The target is a flavodoxin domain-containing protein from Aeromicrobium.

Target sequence: MTTLVVHASKYGSAQRYAEWIGEALGAPVAAVDDVTPQRLAAQGTVVFCASIYGPQLRGIGDLRRAMELETATRWVLVTVGLSDPALSTKRDELVASKLSPELRDRLAVRHVRGALDRDRLSLLERSMMAAIRRSLKAKQERTTEEQAMLDALEPRRVDFCDRSAVDGVVEACLG

Starting binder sequence: SRLAELAAQMNAIALRMWQNFEMDGIGDSDDDFDEDIERDLGPSDDAYEFKRAFKEYERLEREAAQ

Co-folded model of the target and the binder:
């Protein structure tokens, strides 16, 4: 049985996780642009590392197309985002907005934390982040999740990537 | 003023957007950010509404500086 680890990001945390997972599994790593849906669906296991960007999971269309070939492949989706997945169901809700229930039943999902460097964002992206920071700061009372997000957005650069999170992904690959 | 109204609008959109919005990693974009957002979003999405308000704010700021 073959395993392939795929990332839907050219730069950033999803590639870092894909490389760590590939090392842990002894499996090759590829960018999603370098593989076809047929190659994905021919594997025994695929680990798909997808960065969150706004309301989108990067590369989710490529994963969906491969899953729709309906082979015996084991599918593991790793979502990568700034928020702490222990503090809300927001990540699960995002996945549910992108994949039908039938596909989700065939998928193991793991959520890991990524990183953010505000100096690398566009002016529009920096303006969005500044507006979010201002809105959270203006609240009289913040939930635990809101406070955690505000804390994460205060530094110019934050890096929550955690190699130990790979253990849960490896477990998902083994069943 | 109109600038103040747009700033307030952007803050309100950002608060709604945060509840359903997340970002990972480093932004890919330079000049291409708008194209990626428009491709993946409809006109009623909060990120699209923010972009529209931001562009109007920039336009009025430029006019005020003339």

All structures and outcomes below are computed predictions, plausible but untested by experiment.

## Trial 1: E22G

Binder loop residue E22, which only grazes target G54, becomes glycine. In terms of predicted binding, E22G is neither a gain nor a loss, so the starting design remains the parent sequence, the best so far and the basis for the next trial. The binder shifts, with G22 brushing target E145 and binder M23 and D24 gaining contacts, while binder N11 loses a hydrogen bond. These changes may offset one another.

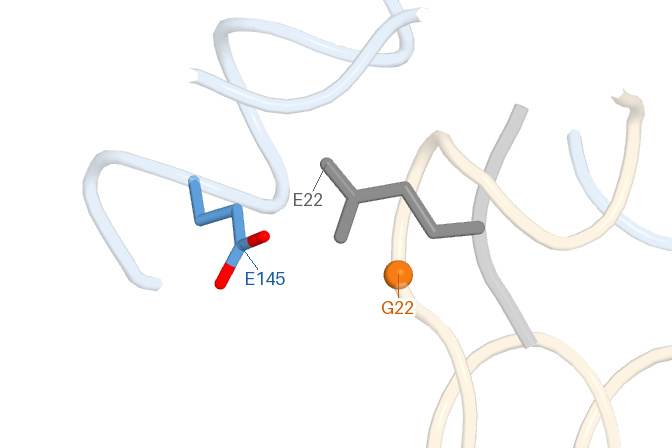
E22G with the old binder laid onto the new pose, showing the old side chain in gray, the new residue in orange and target E145 in blue. These views use one predicted model apiece and draw its polar contacts as dashes; the text follows the consensus of the predictions, so the two can differ.

## Trial 2: N11L, D24M, F33V

In the binder's first helix, N11 hydrogen-bonds to target R134 and S135. Loop residue D24 skims target I52, and second-helix F33 rests against target Y53, L124, E125 and M128. With N11L, D24M and F33V in place, predicted binding falls. No reliable bound arrangement emerges, so lost polar groups and lost aromatic bulk are only possible explanations.

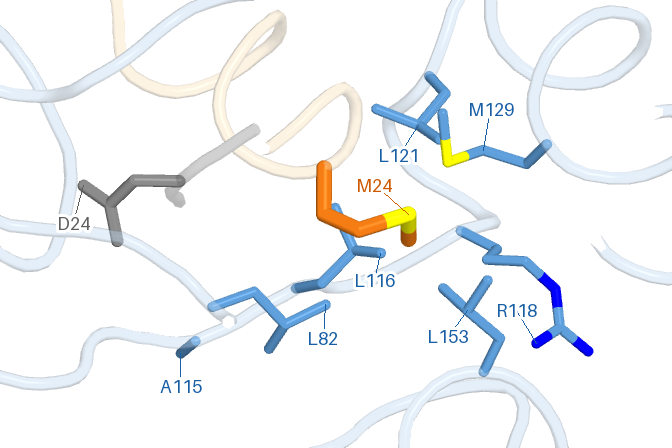
D24M laid onto the parent's pose, among target residues including L82, L116, L121 and M129.

## Trial 3: M10Y

Binder M10, in the first helix, has only glancing contact with target A131. M10Y leaves the binder's predicted hold looser than that of the parent sequence. The variant cannot be placed with confidence, and the faint original contact does not explain the loss.

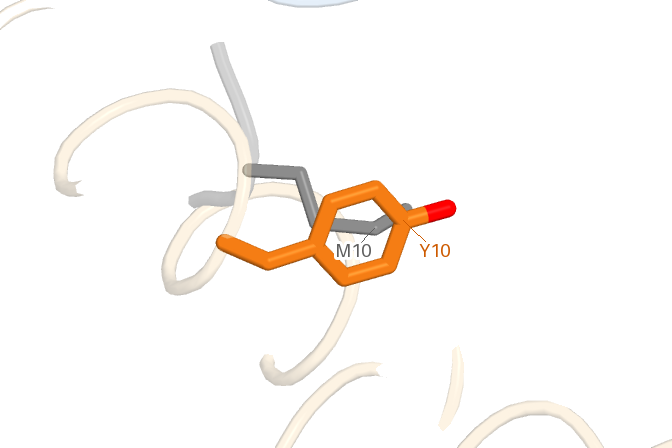
M10Y, with no target residue near enough to be drawn.

## Trial 4: G25A, D40L, F50I

Among the binder's loop residues, G25 has no stable partner, while D40 lies against target Q56 with a backbone hydrogen bond. Third-helix F50 covers target L124, S127, M128 and A131. If G25A, D40L and F50I are made, the binder is expected to bind far worse. Its position becomes uncertain. Isoleucine may cover the target helix less well than a ring, but either loop substitution could also be responsible.

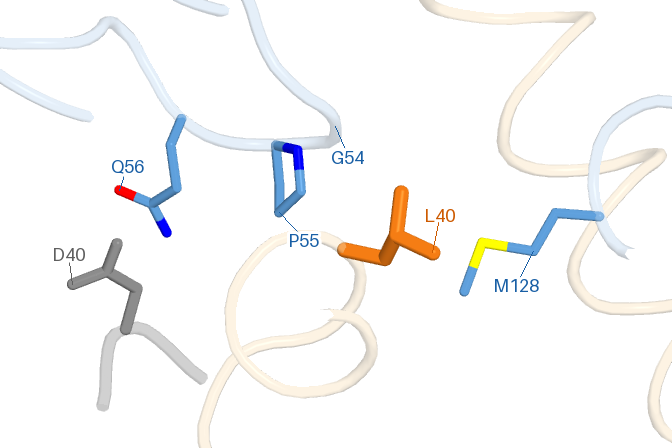
D40L laid onto the parent's pose, with target G54, P55, Q56 and M128.

## Trial 5: E22L, I26F, G42F

Three binder loop residues change: E22, which grazes target G54, and I26 and G42, which lack steady contacts. For modelled binding, the set is neither an advance nor a setback, and it is not kept. L22 now meets target I52, K90 and R91, F26 meets target Y53, L116, L121, E125 and M129, and F42 meets target P55. More contact alone need not improve a design.

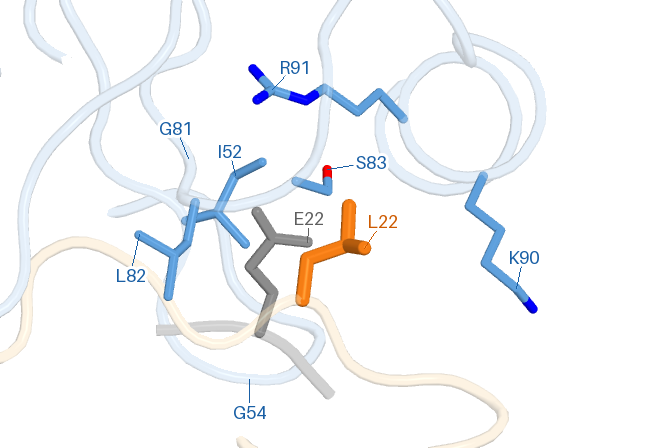
E22L among target residues including I52, G54, K90 and R91.

## Trial 6: F21Q

Binder loop residue F21 lightly touches target G54, P55 and K90. With F21Q in place, predicted binding rises sharply, and this variant becomes the parent sequence. Q21 hydrogen-bonds to target S83 and rests against S83 and K90. The binder also shifts, bringing its M23 onto target M129 and its D24 onto target I52 and L82. A flexible polar side chain probably suits these polar neighbors better than a poorly packed ring.

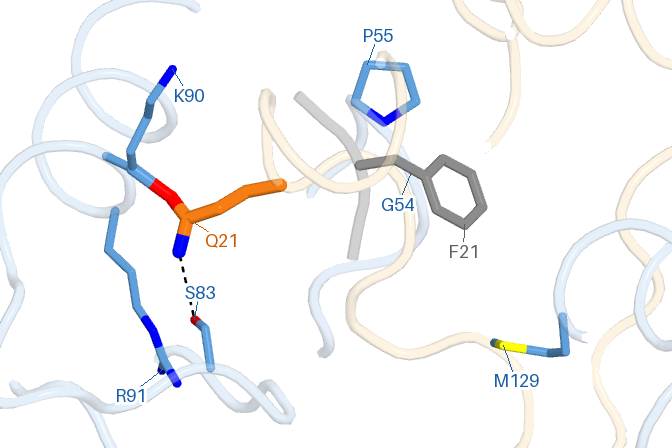
F21Q among target residues including G54, P55, S83 and K90.

## Trial 7: Q21V

Valine now replaces binder Q21, the loop residue that contacts target S83 and K90. Q21V leaves the modelled grip much looser, so glutamine stays. No dependable pose is found. Valine cannot make the side-chain hydrogen bond, and its branched, nonpolar shape may fit this loop badly.

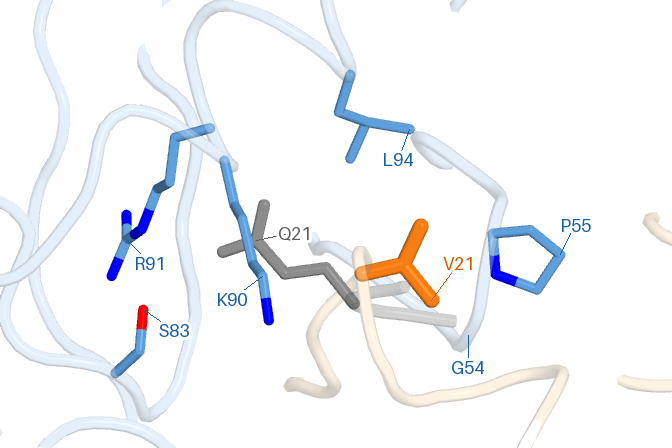
Q21V among target residues including S83, K90, R91 and L94.

## Trial 8: N11M, L15P, D31I

In the binder's first helix, N11 contacts target A131, R134 and S135, and L15 lies against target S135 and L136. Loop residue D31 forms a salt bridge with target R58. If N11M, L15P and D31I are made, the binder is predicted to bind far worse. Its placement is unresolved. Proline lacks the backbone amide hydrogen that helices rely on, making L15P a plausible cause, though it is not tested alone.

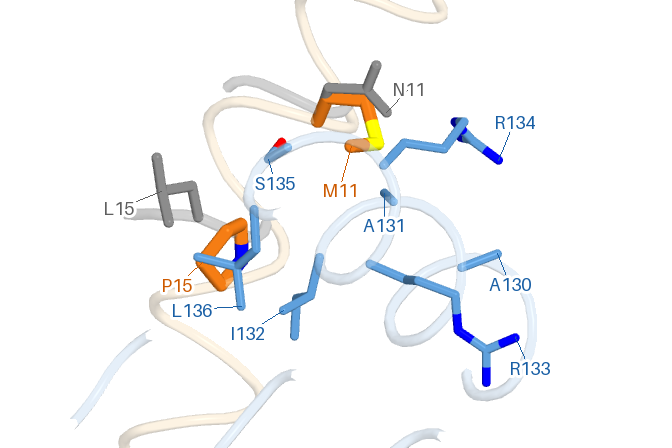
N11M and L15P laid onto the parent's pose, beside target A130 through L136.

## Trial 9: D32T, F50Y

Binder loop residue D32 just reaches target Y53, while F50 sits on target L124, S127, M128 and A131. In terms of predicted binding, D32T with F50Y is an improvement, and both enter the parent sequence. T32 makes a backbone hydrogen bond to target Y53 and contacts target S122 and E125. Y50 retains most of the ring's packing and adds hydrogen bonds to target S127 and the backbone of S127 and M128. The gain may come from tyrosine's hydroxyl, from removing a negative charge near target E125, or from both.

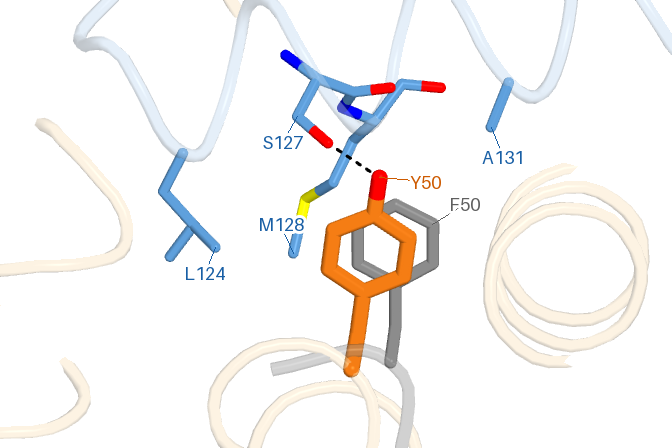
F50Y with target L124, S127, M128 and A131.

## Trial 10: D34I, D36L

In the binder's second helix, D34 touches target L124 and D36 forms a salt bridge with target R58. With D34I and D36L in place, computed binding falls steeply. I34 finds no lasting contact, and L36 lies against target Y53 and R58 without a charge to pair. Binder W18 also loses target E145 and E146. The new nonpolar contact apparently cannot replace what the aspartates provide.

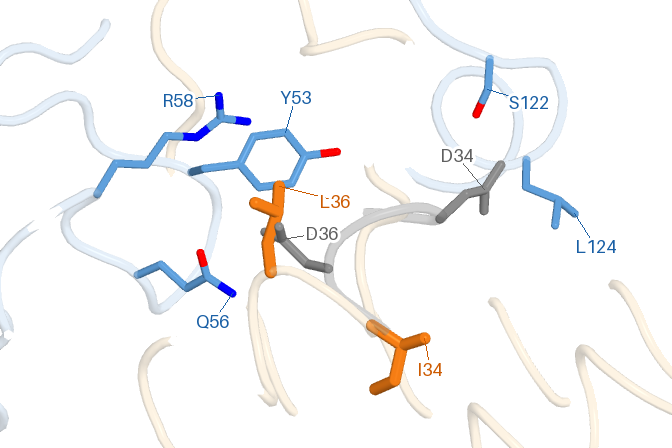
D36L and D34I with target Y53, Q56, R58, S122 and L124.

## Trial 11: D31V, F33Y

Binder D31 contacts target Y53 and pairs with target R58, while binder F33 nestles among target Y53, G54, E125 and M128. D31V and F33Y leave the predicted hold about as it was, and neither is kept. Both positions retain their backbone hydrogen bonds, but the salt bridge and the ring's packing on target Y53 disappear. New contacts from binder S29 and D30 may compensate.

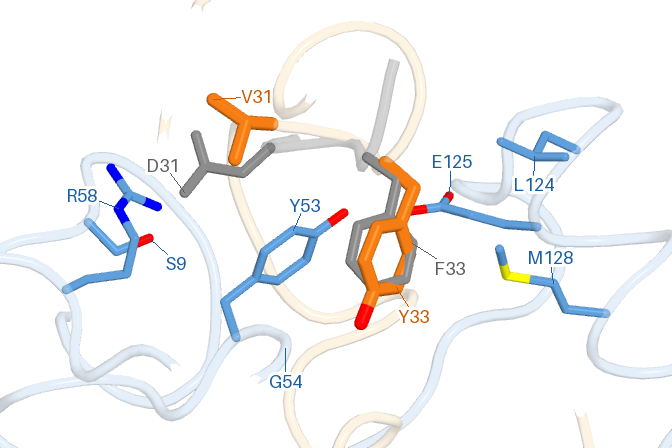
F33Y and D31V among target residues including Y53, R58, E125 and M128.

## Trial 12: D30L, S44Q, Y50R

Binder loop residues D30 and S44 touch target K10 and P55, respectively, and Y50 lies along target L124, S127 and M128. If D30L, S44Q and Y50R are made, the binder is expected to bind much worse. No trustworthy complex emerges. Losing the ring at 50 or the acid beside target K10 could be costly, but the three effects cannot be separated.

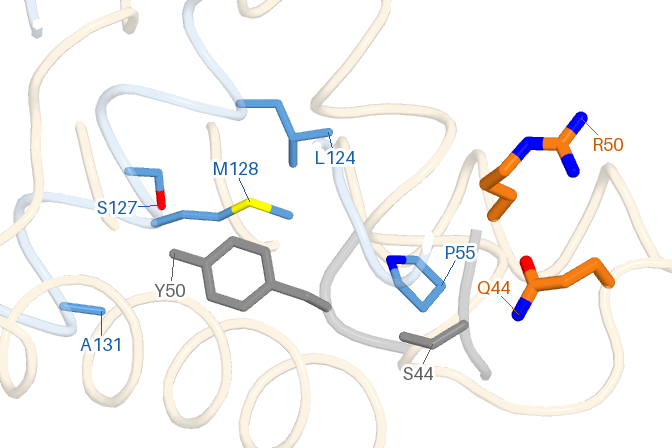
Y50R and S44Q laid onto the parent's pose, with target P55, L124, S127, M128 and A131.

## Trial 13: Q21G, D30E, D31I

In the binder's long loop, Q21 contacts target S83 and K90, D30 touches target K10, and D31 engages target Y53 and R58. For predicted binding, Q21G, D30E and D31I together are a step forward, and all join the parent sequence. G21 only brushes the target. E30 hydrogen-bonds to target S9 and the K10 backbone and takes over the salt bridge to target R58, while I31 still lies against target Y53 and R58.

Glutamate's longer reach may free position 31 to be nonpolar, though no single substitution can be credited. The hydrogen bond from binder Q21 is evidently dispensable here, so avoiding a hydrophobic side chain at 21 may matter more.

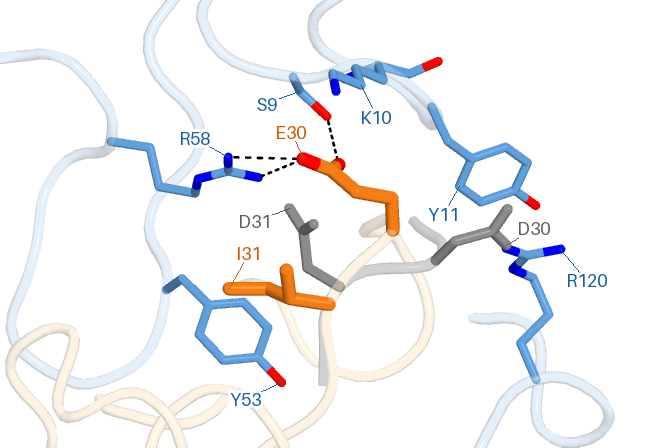
D30E and D31I among target residues including S9, K10, Y53 and R58.

## Trial 14: D24Y

Binder loop residue D24 now fits against target I52, G81, L82 and S83, hydrogen-bonding to the last two and forming a salt bridge with target R91. With D24Y in place, predicted binding drops sharply. Y24 touches target I52 and makes a backbone hydrogen bond with target G54, but the aspartate's polar network is gone, as are backbone hydrogen bonds from binder E22 and G27. A large neutral ring probably cannot serve a site suited to a small acid.

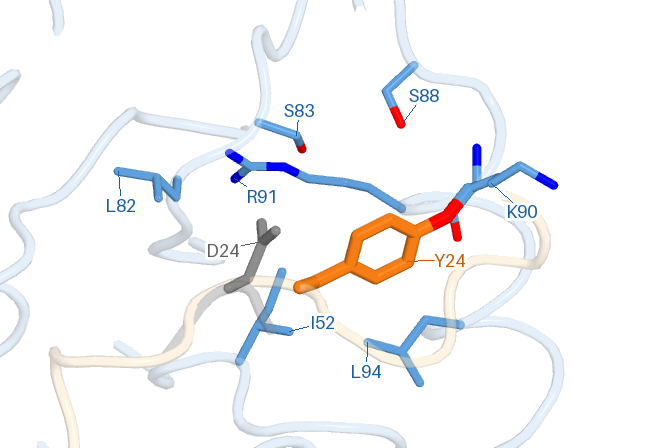
D24Y among target residues including I52, L82, S83 and R91.

## Trial 15: Q19H, F33M

Binder Q19, in the first helix, makes a backbone hydrogen bond to target K90, and binder F33 contacts target Y53, G54, E125 and M128. Q19H and F33M leave the modelled hold essentially unchanged, and the parent sequence stands. Both positions keep their backbone hydrogen bonds, and M33 settles against target L124, E125 and M128. Methionine seems large enough to stand in for the ring.

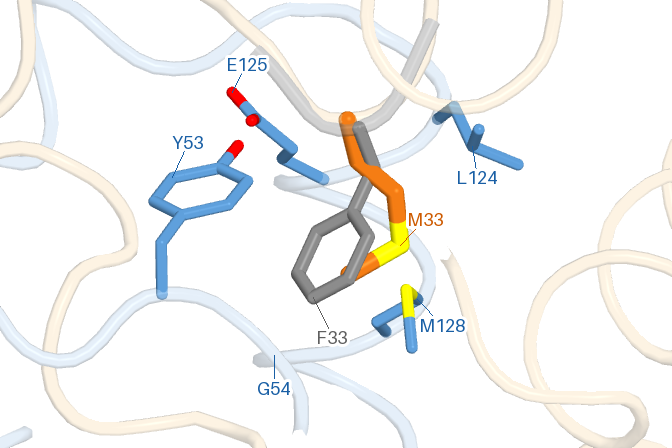
F33M with target Y53, G54, L124, E125 and M128.

## Trial 16: D24E, I37Q

Binder D24 holds its polar network with target L82, S83 and R91, while second-helix I37 scarcely reaches target L124. If D24E and I37Q are made, the binder is predicted to bind worse, and neither is kept. E24 preserves the hydrogen bonds and salt bridge but no longer packs against target G81 and L82, and Q37 has no stable contact. The longer acid may fit less snugly, although I37Q could also contribute.

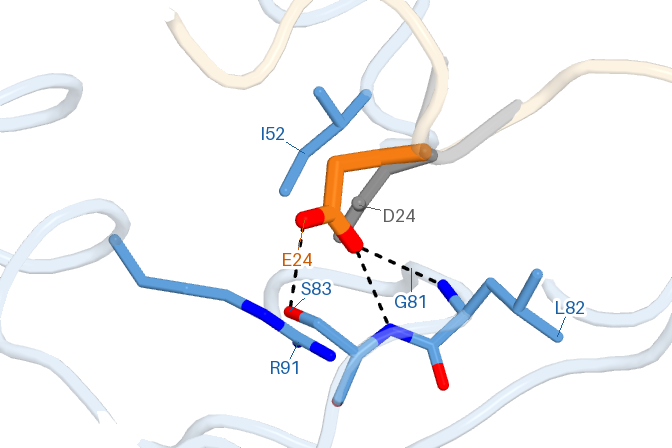
D24E with target I52, G81, L82, S83 and R91.

## What this target wants from a binder

The best design is the variant from trial 13, predicted to bind far better than the start. It differs from the start by F21G, D30E, D31I, D32T and F50Y.

Final binder sequence: SRLAELAAQMNAIALRMWQNGEMDGIGDSEITFDEDIERDLGPSDDAYEYKRAFKEYERLEREAAQ

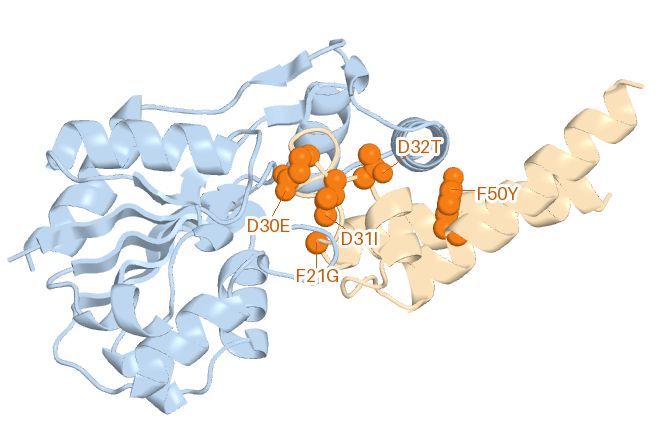
The final complex, with the target in pale blue, the binder in pale orange and side chains that differ from the start as orange spheres.

The predictions favor a binder that covers the target helix from L123 to L136 with largely nonpolar side chains. Binder A14, L15, M17, W18, M23, F33, Y50 and F54 supply this surface, though several are never varied. Position 33 appears to accept phenylalanine, tyrosine or methionine, and position 50 seems best served by a ring, with tyrosine adding hydrogen bonds.

They also favor specific polar contacts from the binder's long loop. The clearest is aspartate at 24, facing target L82, S83 and R91. Glutamine at 21 is preferred to phenylalanine or valine, and glycine works there alongside E30 and I31. The best design places binder E30 by target K10 and R58, and neutral T32 beside target E125.

The predictions argue against hydrophobic side chains at binder position 21 and tyrosine at 10 or 24. With less certainty, because these substitutions come in groups, they discourage proline in the first helix, nonpolar replacements for binder N11, D34 and D36, valine at 33, and loss of the ring at 50.